Engineer: One aspartate stands out among the mostly hydrophobic residues at this site on lipid A deacylase from Brachymonas.

The target sequence is: MHSPSLPTGQLRKAFLAALTFTGFTSSACAFDAGIVAGPAVDGDVSKAGIVLGWDHPGEPLWQGKKWHLGLRHEASVSQWLVKQHKDVVEVGYSPVLRLYRNAPPEQGRFFAEASIGLRLLSRTQVTADKNVSSAFQFSDMLGMGYQWGRDAQHTVGLRYQHISNAGIKKPNPGMDFGVLYYQHRF

The starting minibinder is: MSKKEKERKKKEKAAKKTLKKSPAFMFFITLLAGSLSAQYGYPYDDELIDQLVTAFAKILVPPDM

Structure prediction before any mutation:
């Protein structure tokens, strides 16, 4: 009995790729992509963007009889459309806690969600009258939505988003958005 | 304290323990605590963390109706 010899270079590359991909696929068994859009509360700014999201892998953070709690990871790029001024590009990451109503597989499920996240802005002078001072911002979100489809393929939701530098630099007027979004799970 | 109230407190304590064992949940709580501290001046300490986790546990185990 003997063991077969291993091709050193190709096998090592394949092993490293498999480890990377396995870690990625283990972490990302539920990727989704989505669009988000909505106005700022003051009405001078609107945003639209794309979001890549995935559920934190494993069991729910907490499971009850009627509800369960999950964590999501969201990476986003949005454009702020500013009347008669240059647009702003927003990139960010948000962990999102979602509290789902338990439901049979064939039914959709309502959820509530909360998020604290981070944003970077391409410019700090957003309008003629509003300077948010720092490219770095916090993103606070509260929302609700509905998820349906055989593999939870479809999610729609509504979020209030507050963006603020948390007083790191003044002035800190903040920016509030009301947004709608759709997410499609692959 | 009534029997129902004792049972609810027991469930609440169990939910709190489950949440505190979750690294993912505690990561979220850390970010939330940091944001609250920066925005509203709450001291960033173990008491703020405990109060936030307790609040979530109470939401997950509401009072009986």
């Amino acid at each position: 009995m003997h063991s077969p010899s291993l091709p050193t270079g190709q096998l090592r590359k394949a092993f490293l790729a498999a480890l990377t991909f396995t870690g990625f696929t283990s972490s990302a068994c539920a990727f989704d992509a989505g669009i988000v859009a909505g106005p700022a509360v003051d009405g001078d700014v609107s945003k639209a963007g794309i979001v890549l999201g995935w559920d934190h892998p494993g069991e729910p953070l907490w499971q009850g009889k009627k509800w369960h709690l999950g964590l999501r990871h969201e990476a986003s790029v949005s454009q702020w459309l500013v009347k008669q001024h240059k647009d702003v590009v927003e990139v960010g990451y948000s962990p999102v806690l979602r509290l789902y109503r338990n439901a049979p597989p064939e039914q959709g499920r309502f959820f509530a969600e909360a998020s604290i996240g981070l944003r970077l802005l391409s410019r700090t002078q957003v309008t003629a009258d509003k300077n948010v001072s720092s490219a770095f911002q916090f993103s606070d979100m509260l929302g609700m939505g509905y998820q349906w489809g055989r593999d939870a393929q479809h999610t729609v939701g509504l979020r209030y988003q507050h963006i603020s530098n948390a007083g790191i630099k003044k002035p800190n007027p903040g920016m509030d958005f009301g947004v709608l979004y759709y997410q499609h799970r692959f | 304290m009534s029997k129902k109230e004792k049972e609810r407190k027991k469930k609440e304590k169990a939910a709190k323990k489950t949440l505190k064992k979750s690294p993912a949940f505690m990561f979220f709580i850390t970010l939330l605590a940091g944001s609250l501290s920066a925005q509203y001046g709450y001291p960033y300490d173990d008491e703020l963390i405990d109060q936030l986790v307790t609040a979530f546990a109470k939401i997950l185990v509401p009072p009986d109706m």

How do they meet?

Analyst: The binder's second helix lays Phe25, Phe27, Phe28, Leu31 and Leu32 across the target's strands, and its Gln39 hydrogen-bonds to that aspartate, target Asp140. All structures and binding changes here are computed predictions, not measurements. Each design is compared with the baseline, the best one so far.

Engineer: What does Q39K do, in the second helix?

Analyst: Predicted affinity falls. Binder Lys39 still touches target Ala166 and replaces the hydrogen bond to Asp140 with a salt bridge. That pairing may not repay the cost of stripping water from a charge in such greasy surroundings. Glutamine stays.

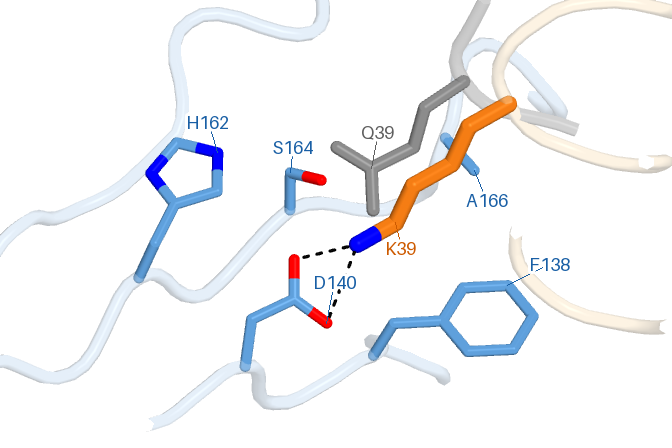
Q39K, with the old side chain in gray, the new one in orange, and target residues including Asp140 and Ala166 in blue. Only one of the repeated predictions is pictured each time, with dashes for its possible hydrogen bonds; the text follows the consensus of the predictions, so the two can differ.

Engineer: And Q39R/L60K, which also involves the third helix?

Analyst: This design is far less likely to bind, by the model, and cannot be placed reliably. In the baseline, binder Gln39 meets target Asp140, while binder Leu60 rests against target Trp62 and Leu99. A positive charge could be unwelcome at either spot, but the two effects can't be separated.

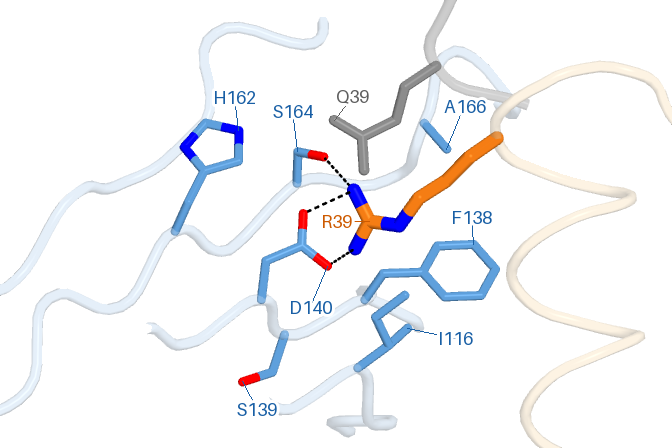
Q39R beside target Phe138, Asp140 and Ala166.

Engineer: What about F28I, in the second helix?

Analyst: Predicted affinity falls sharply. Binder Phe28 spans target Pro95, Leu97, Ala114 and Ser115, whereas the isoleucine design has no dependable position. Isoleucine is hydrophobic too, but its short, branched shape probably cannot cover the surface that a flat ring does.

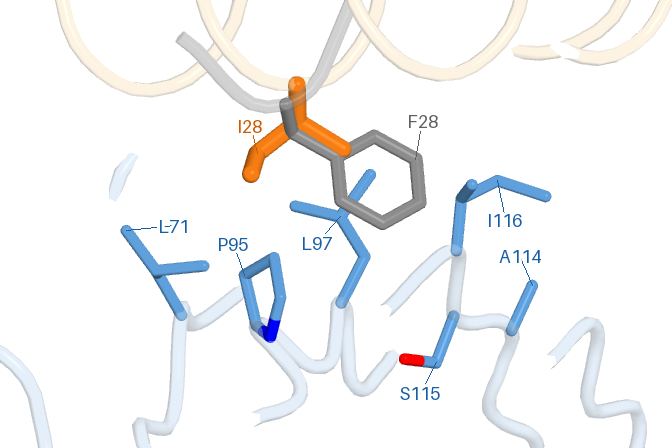
F28I among target Pro95, Leu97, Ala114 and Ser115.

Engineer: How does L32V fare, a turn further along?

Analyst: The model rates it less likely to bind. Binder Leu32 leans on target Ile116, and the valine design's placement is uncertain. Valine is shorter and less comfortable in a helix, and either could explain the loss.

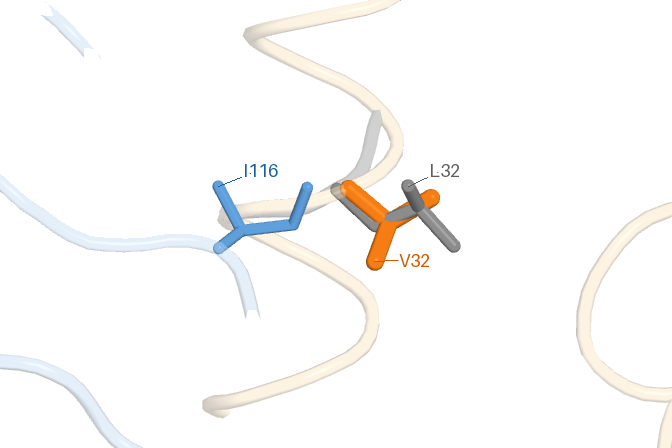
L32V near target Ile116, with the variant laid onto the earlier design's pose.

Engineer: What happens with F27W/L60F?

Analyst: There is a large fall in predicted affinity. In the baseline, binder Phe27 touches target Tyr93 and Pro95, and binder Leu60 touches target Trp62 and Leu99. With both enlarged, no trustworthy arrangement emerges. Crowding is possible, but this design doesn't show which mutation is responsible.

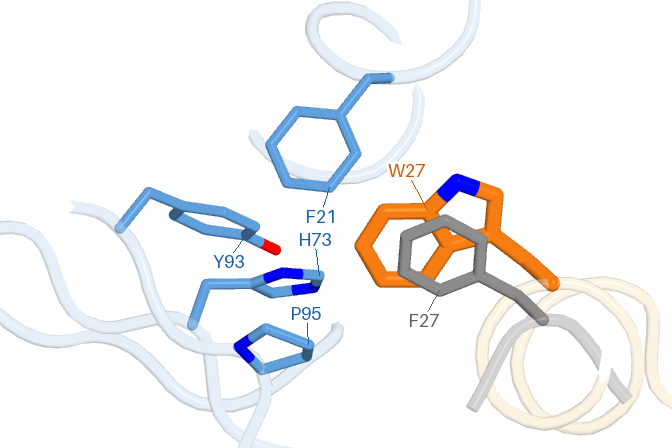
F27W with target Phe21, His73, Tyr93 and Pro95.

Engineer: And Q39H?

Analyst: Predicted affinity is essentially unchanged. Binder His39 gives up the bond to target Asp140, hydrogen-bonds to target Ser164 instead, and lies against Phe138 and Ala166. The aspartate contact therefore looks replaceable, and a largely neutral polar group seems to suit this position better than lysine. The starting design remains the baseline.

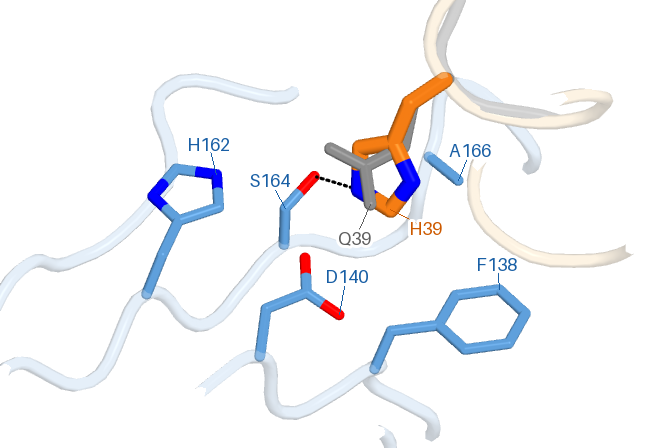
Q39H near target Phe138, Asp140, Ser164 and Ala166.

Engineer: What does A24K do, early in the second helix?

Analyst: Binding becomes much less likely, by the model. Binder Ala24 sits against target His56, and with lysine there the binder finds no convincing position. A long, charged side chain may simply not fit where a methyl group does.

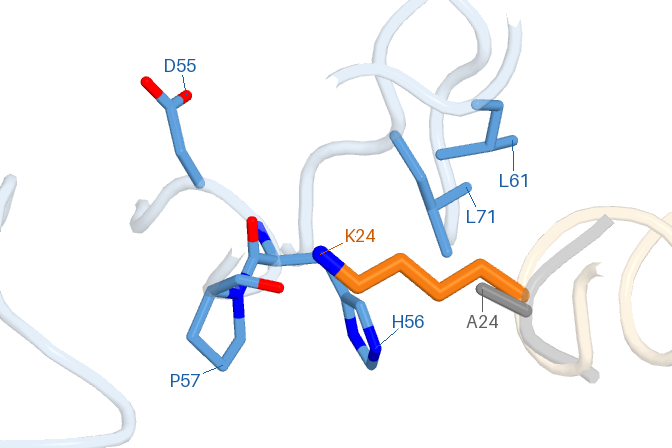
A24K near target His56 and Leu61, with the variant laid onto the earlier design's pose.

Engineer: How about L31V, in the same helix?

Analyst: Predicted affinity falls. Binder Leu31 touches target Pro95, but valine meets target Ile116 instead. Binder Phe28 also picks up Ile116, while binder Phe27 loses target Tyr93. The shorter side chain appears to shift the helix's packing into a poorer fit.

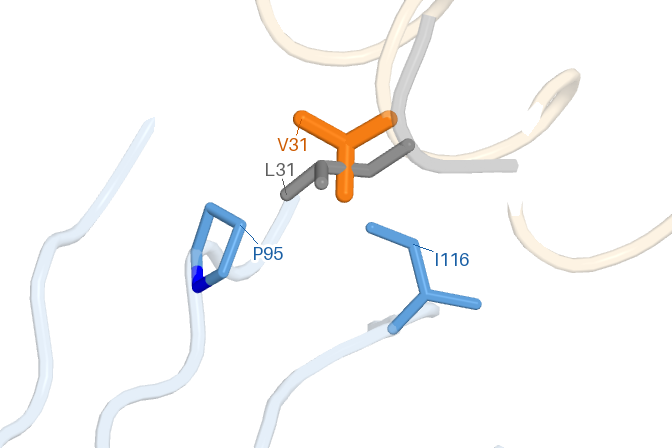
L31V with target Pro95 and Ile116.

Engineer: What comes of A38I/P62A, in the second and third helices?

Analyst: Predicted affinity rises sharply, and this becomes the baseline. Binder Ala38 only grazes target Ala166, whereas isoleucine reaches target Phe138 and Ile168, plausibly burying more hydrophobic surface. Binder position 62 makes no lasting contact either way, though removing proline may let the tail rearrange.

Binder Asp64 gains a salt bridge to target Lys66, binder Met65 a backbone hydrogen bond with target Lys65, and binder Ala24 a contact with target Leu61. Meanwhile, binder Phe27 and Leu60 lose target Tyr93 and Leu99, respectively. Neither mutation can take the credit alone.

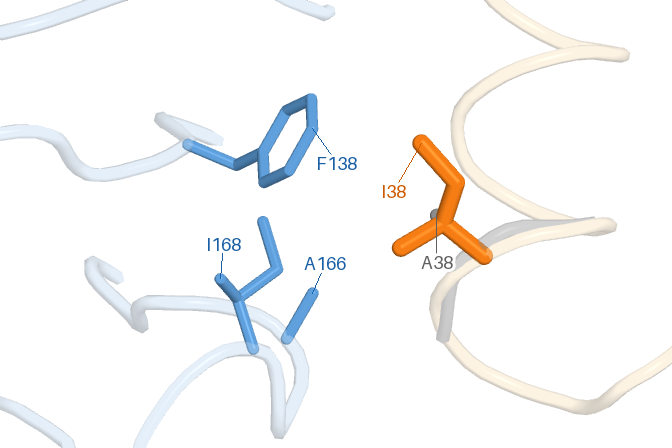
A38I with target Phe138, Ala166 and Ile168, the old binder laid onto the new pose.

Engineer: What does F27W do on this baseline?

Analyst: The design is more likely to bind, by the model, so the mutation is carried forward. Binder Phe27 touches only target Pro95, while tryptophan's broader ring also covers Leu71, His73 and Tyr93. Binder Thr18 picks up target Trp62, although binder Phe28 loses target Ser115 and binder Leu31 loses target Pro95. The wider coverage probably outweighs those losses. The earlier fall with F27W/L60F may thus reflect L60F, though the baseline also differs.

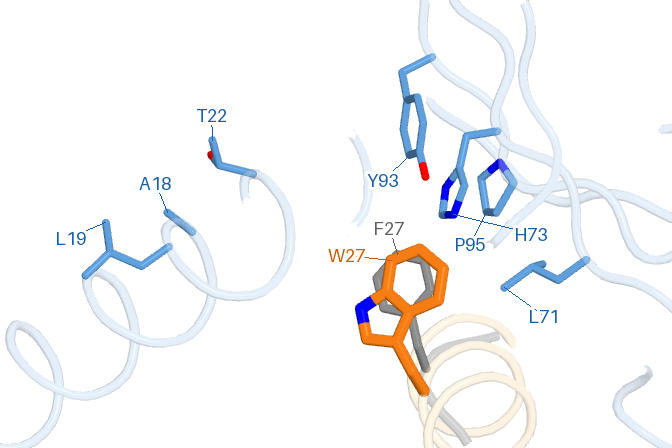
F27W among target Leu71, His73, Tyr93 and Pro95.

Engineer: And K10A, in the first helix?

Analyst: Predicted affinity holds about level. Neither lysine nor alanine at binder position 10 keeps in contact with the target, so there is presumably little to gain or lose. The baseline keeps lysine.

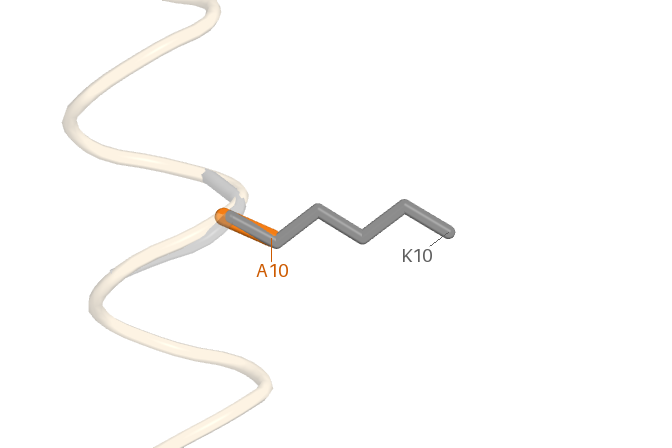
K10A, with no target residue close enough to draw.

Engineer: What about F25W/M65N, in the second helix and the terminal loop?

Analyst: By the model, it is far less likely to bind. Binder Trp25 keeps phenylalanine's contacts with target Leu61 and Leu69 and adds a hydrogen bond to the Leu61 backbone. Binder Met65, in the baseline, lies against target Trp67 and Leu99 and pairs its backbone with Lys66 and Trp67. Asparagine instead touches target Trp62 and bonds to the Lys65 backbone.

Binder Leu31 regains target Pro95, but it and binder Phe28 lose target Ile116, and binder Thr18 loses target Trp62. Either the lost methionine packing or the bulkier ring could be responsible.

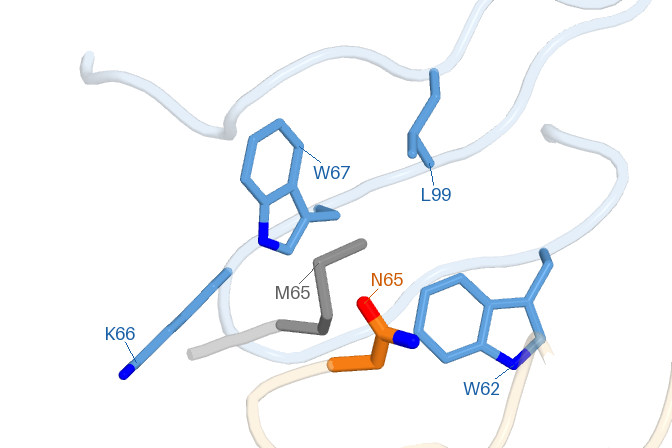
M65N with target Trp62, Lys66, Trp67 and Leu99.

Engineer: How does F28Y fare?

Analyst: It is about as likely to bind as the baseline, by the model, and isn't kept. Binder Tyr28 retains target Pro95, Leu97 and Ile116 and adds a hydrogen bond to the Ile116 backbone. Binder Thr18 and Leu31 lose target Trp62 and Ile116, respectively. Taken with F28I, this suggests that the aromatic ring is what matters.

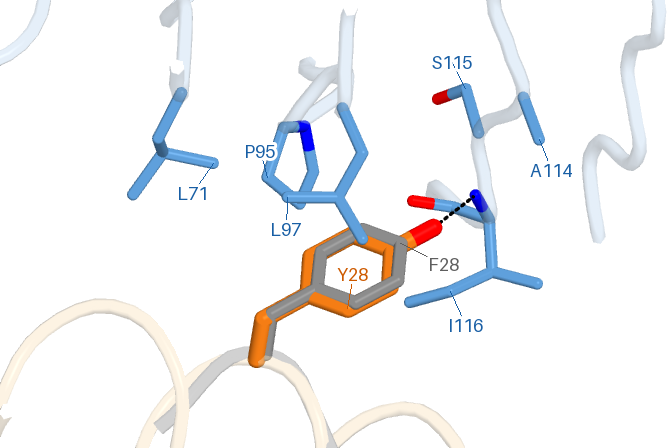
F28Y among target Pro95, Leu97 and Ile116.

Engineer: And G34A, in the second helix?

Analyst: There is no real change in predicted affinity. Alanine generally favors a helix more than glycine does, but neither engages the target consistently here. Binder Gly34 stays.

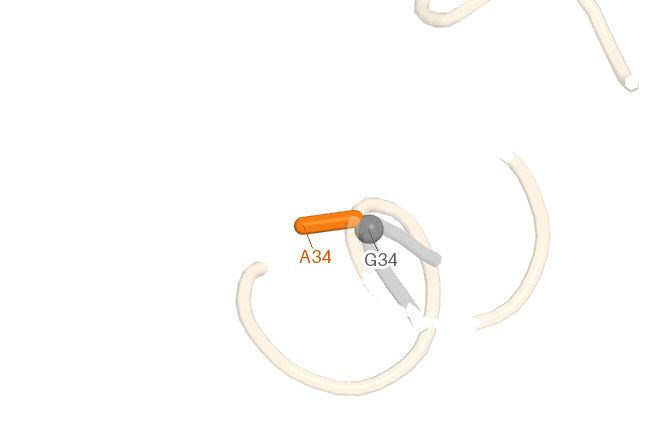
G34A, with no target residue near enough to show.

Engineer: What does P63A do, in the third helix?

Analyst: Predicted affinity rises, making this the baseline. Binder Pro63 has no stable contact, whereas Ala63 hydrogen-bonds through its backbone to target Trp67. Binder Asp64 trades its salt bridge with target Lys66 for packing against target Trp62 and Gly64 and a bond to the Lys65 backbone. Binder Met65 loses its backbone pairing with target Lys66 and its packing against Trp67. Proline restricts the backbone and lacks an amide hydrogen, so replacing it plausibly lets the tail settle better.

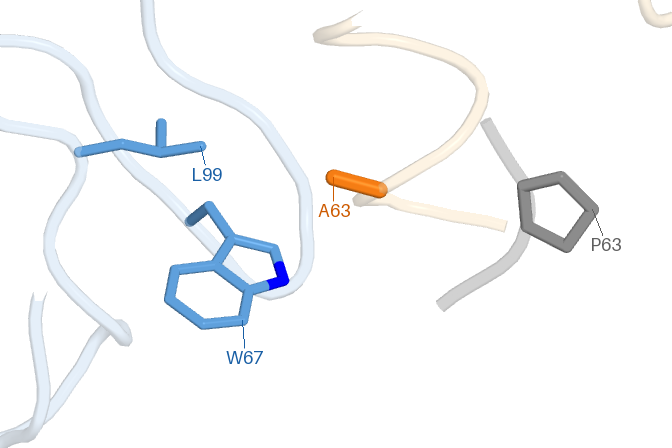
P63A near target Trp67 and Leu99, the old binder laid onto the new pose.

Engineer: Which design is best overall?

Analyst: The one carrying F27W/A38I/P62A/P63A. Its interface is confidently modelled, and its predicted affinity is far above the starting design's.

Its sequence is: MSKKEKERKKKEKAAKKTLKKSPAFMWFITLLAGSLSIQYGYPYDDELIDQLVTAFAKILVAADM

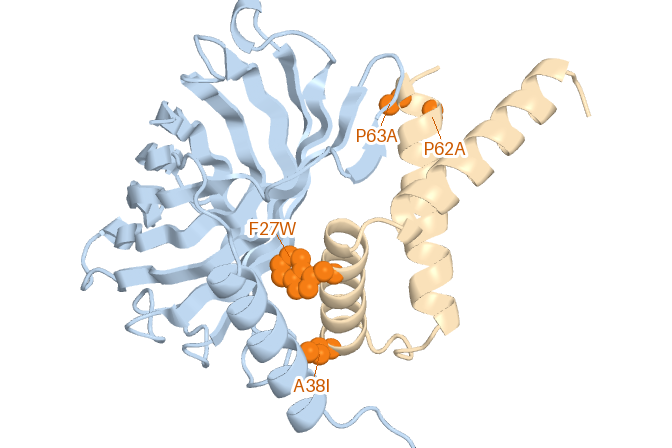
The whole final complex, with the target pale blue, the binder pale orange and the side chains that differ from the start as orange spheres.

Engineer: So what does this target want from a binder?

Analyst: The predictions favor a broad hydrophobic face on the binder's second helix. That means tryptophan at 27 over target Leu71, His73, Tyr93 and Pro95, an aromatic ring at 28 over target Pro95, Leu97 and Ile116, leucines at 31 and 32, and a small residue at 24. Glutamine or histidine serves at 39.

They also favor alanine over proline at binder position 63, where the tail hydrogen-bonds along target Lys65 to Trp67. Binder Ile38, against target Phe138, and binder Ala62 are supported only as a pair. Binder Phe25, Leu60 and Met65 seem worth keeping, though the evidence comes only from double mutations. The predictions argue against lysine at binder positions 24 and 39, and against smaller, branched replacements at 28, 31 and 32.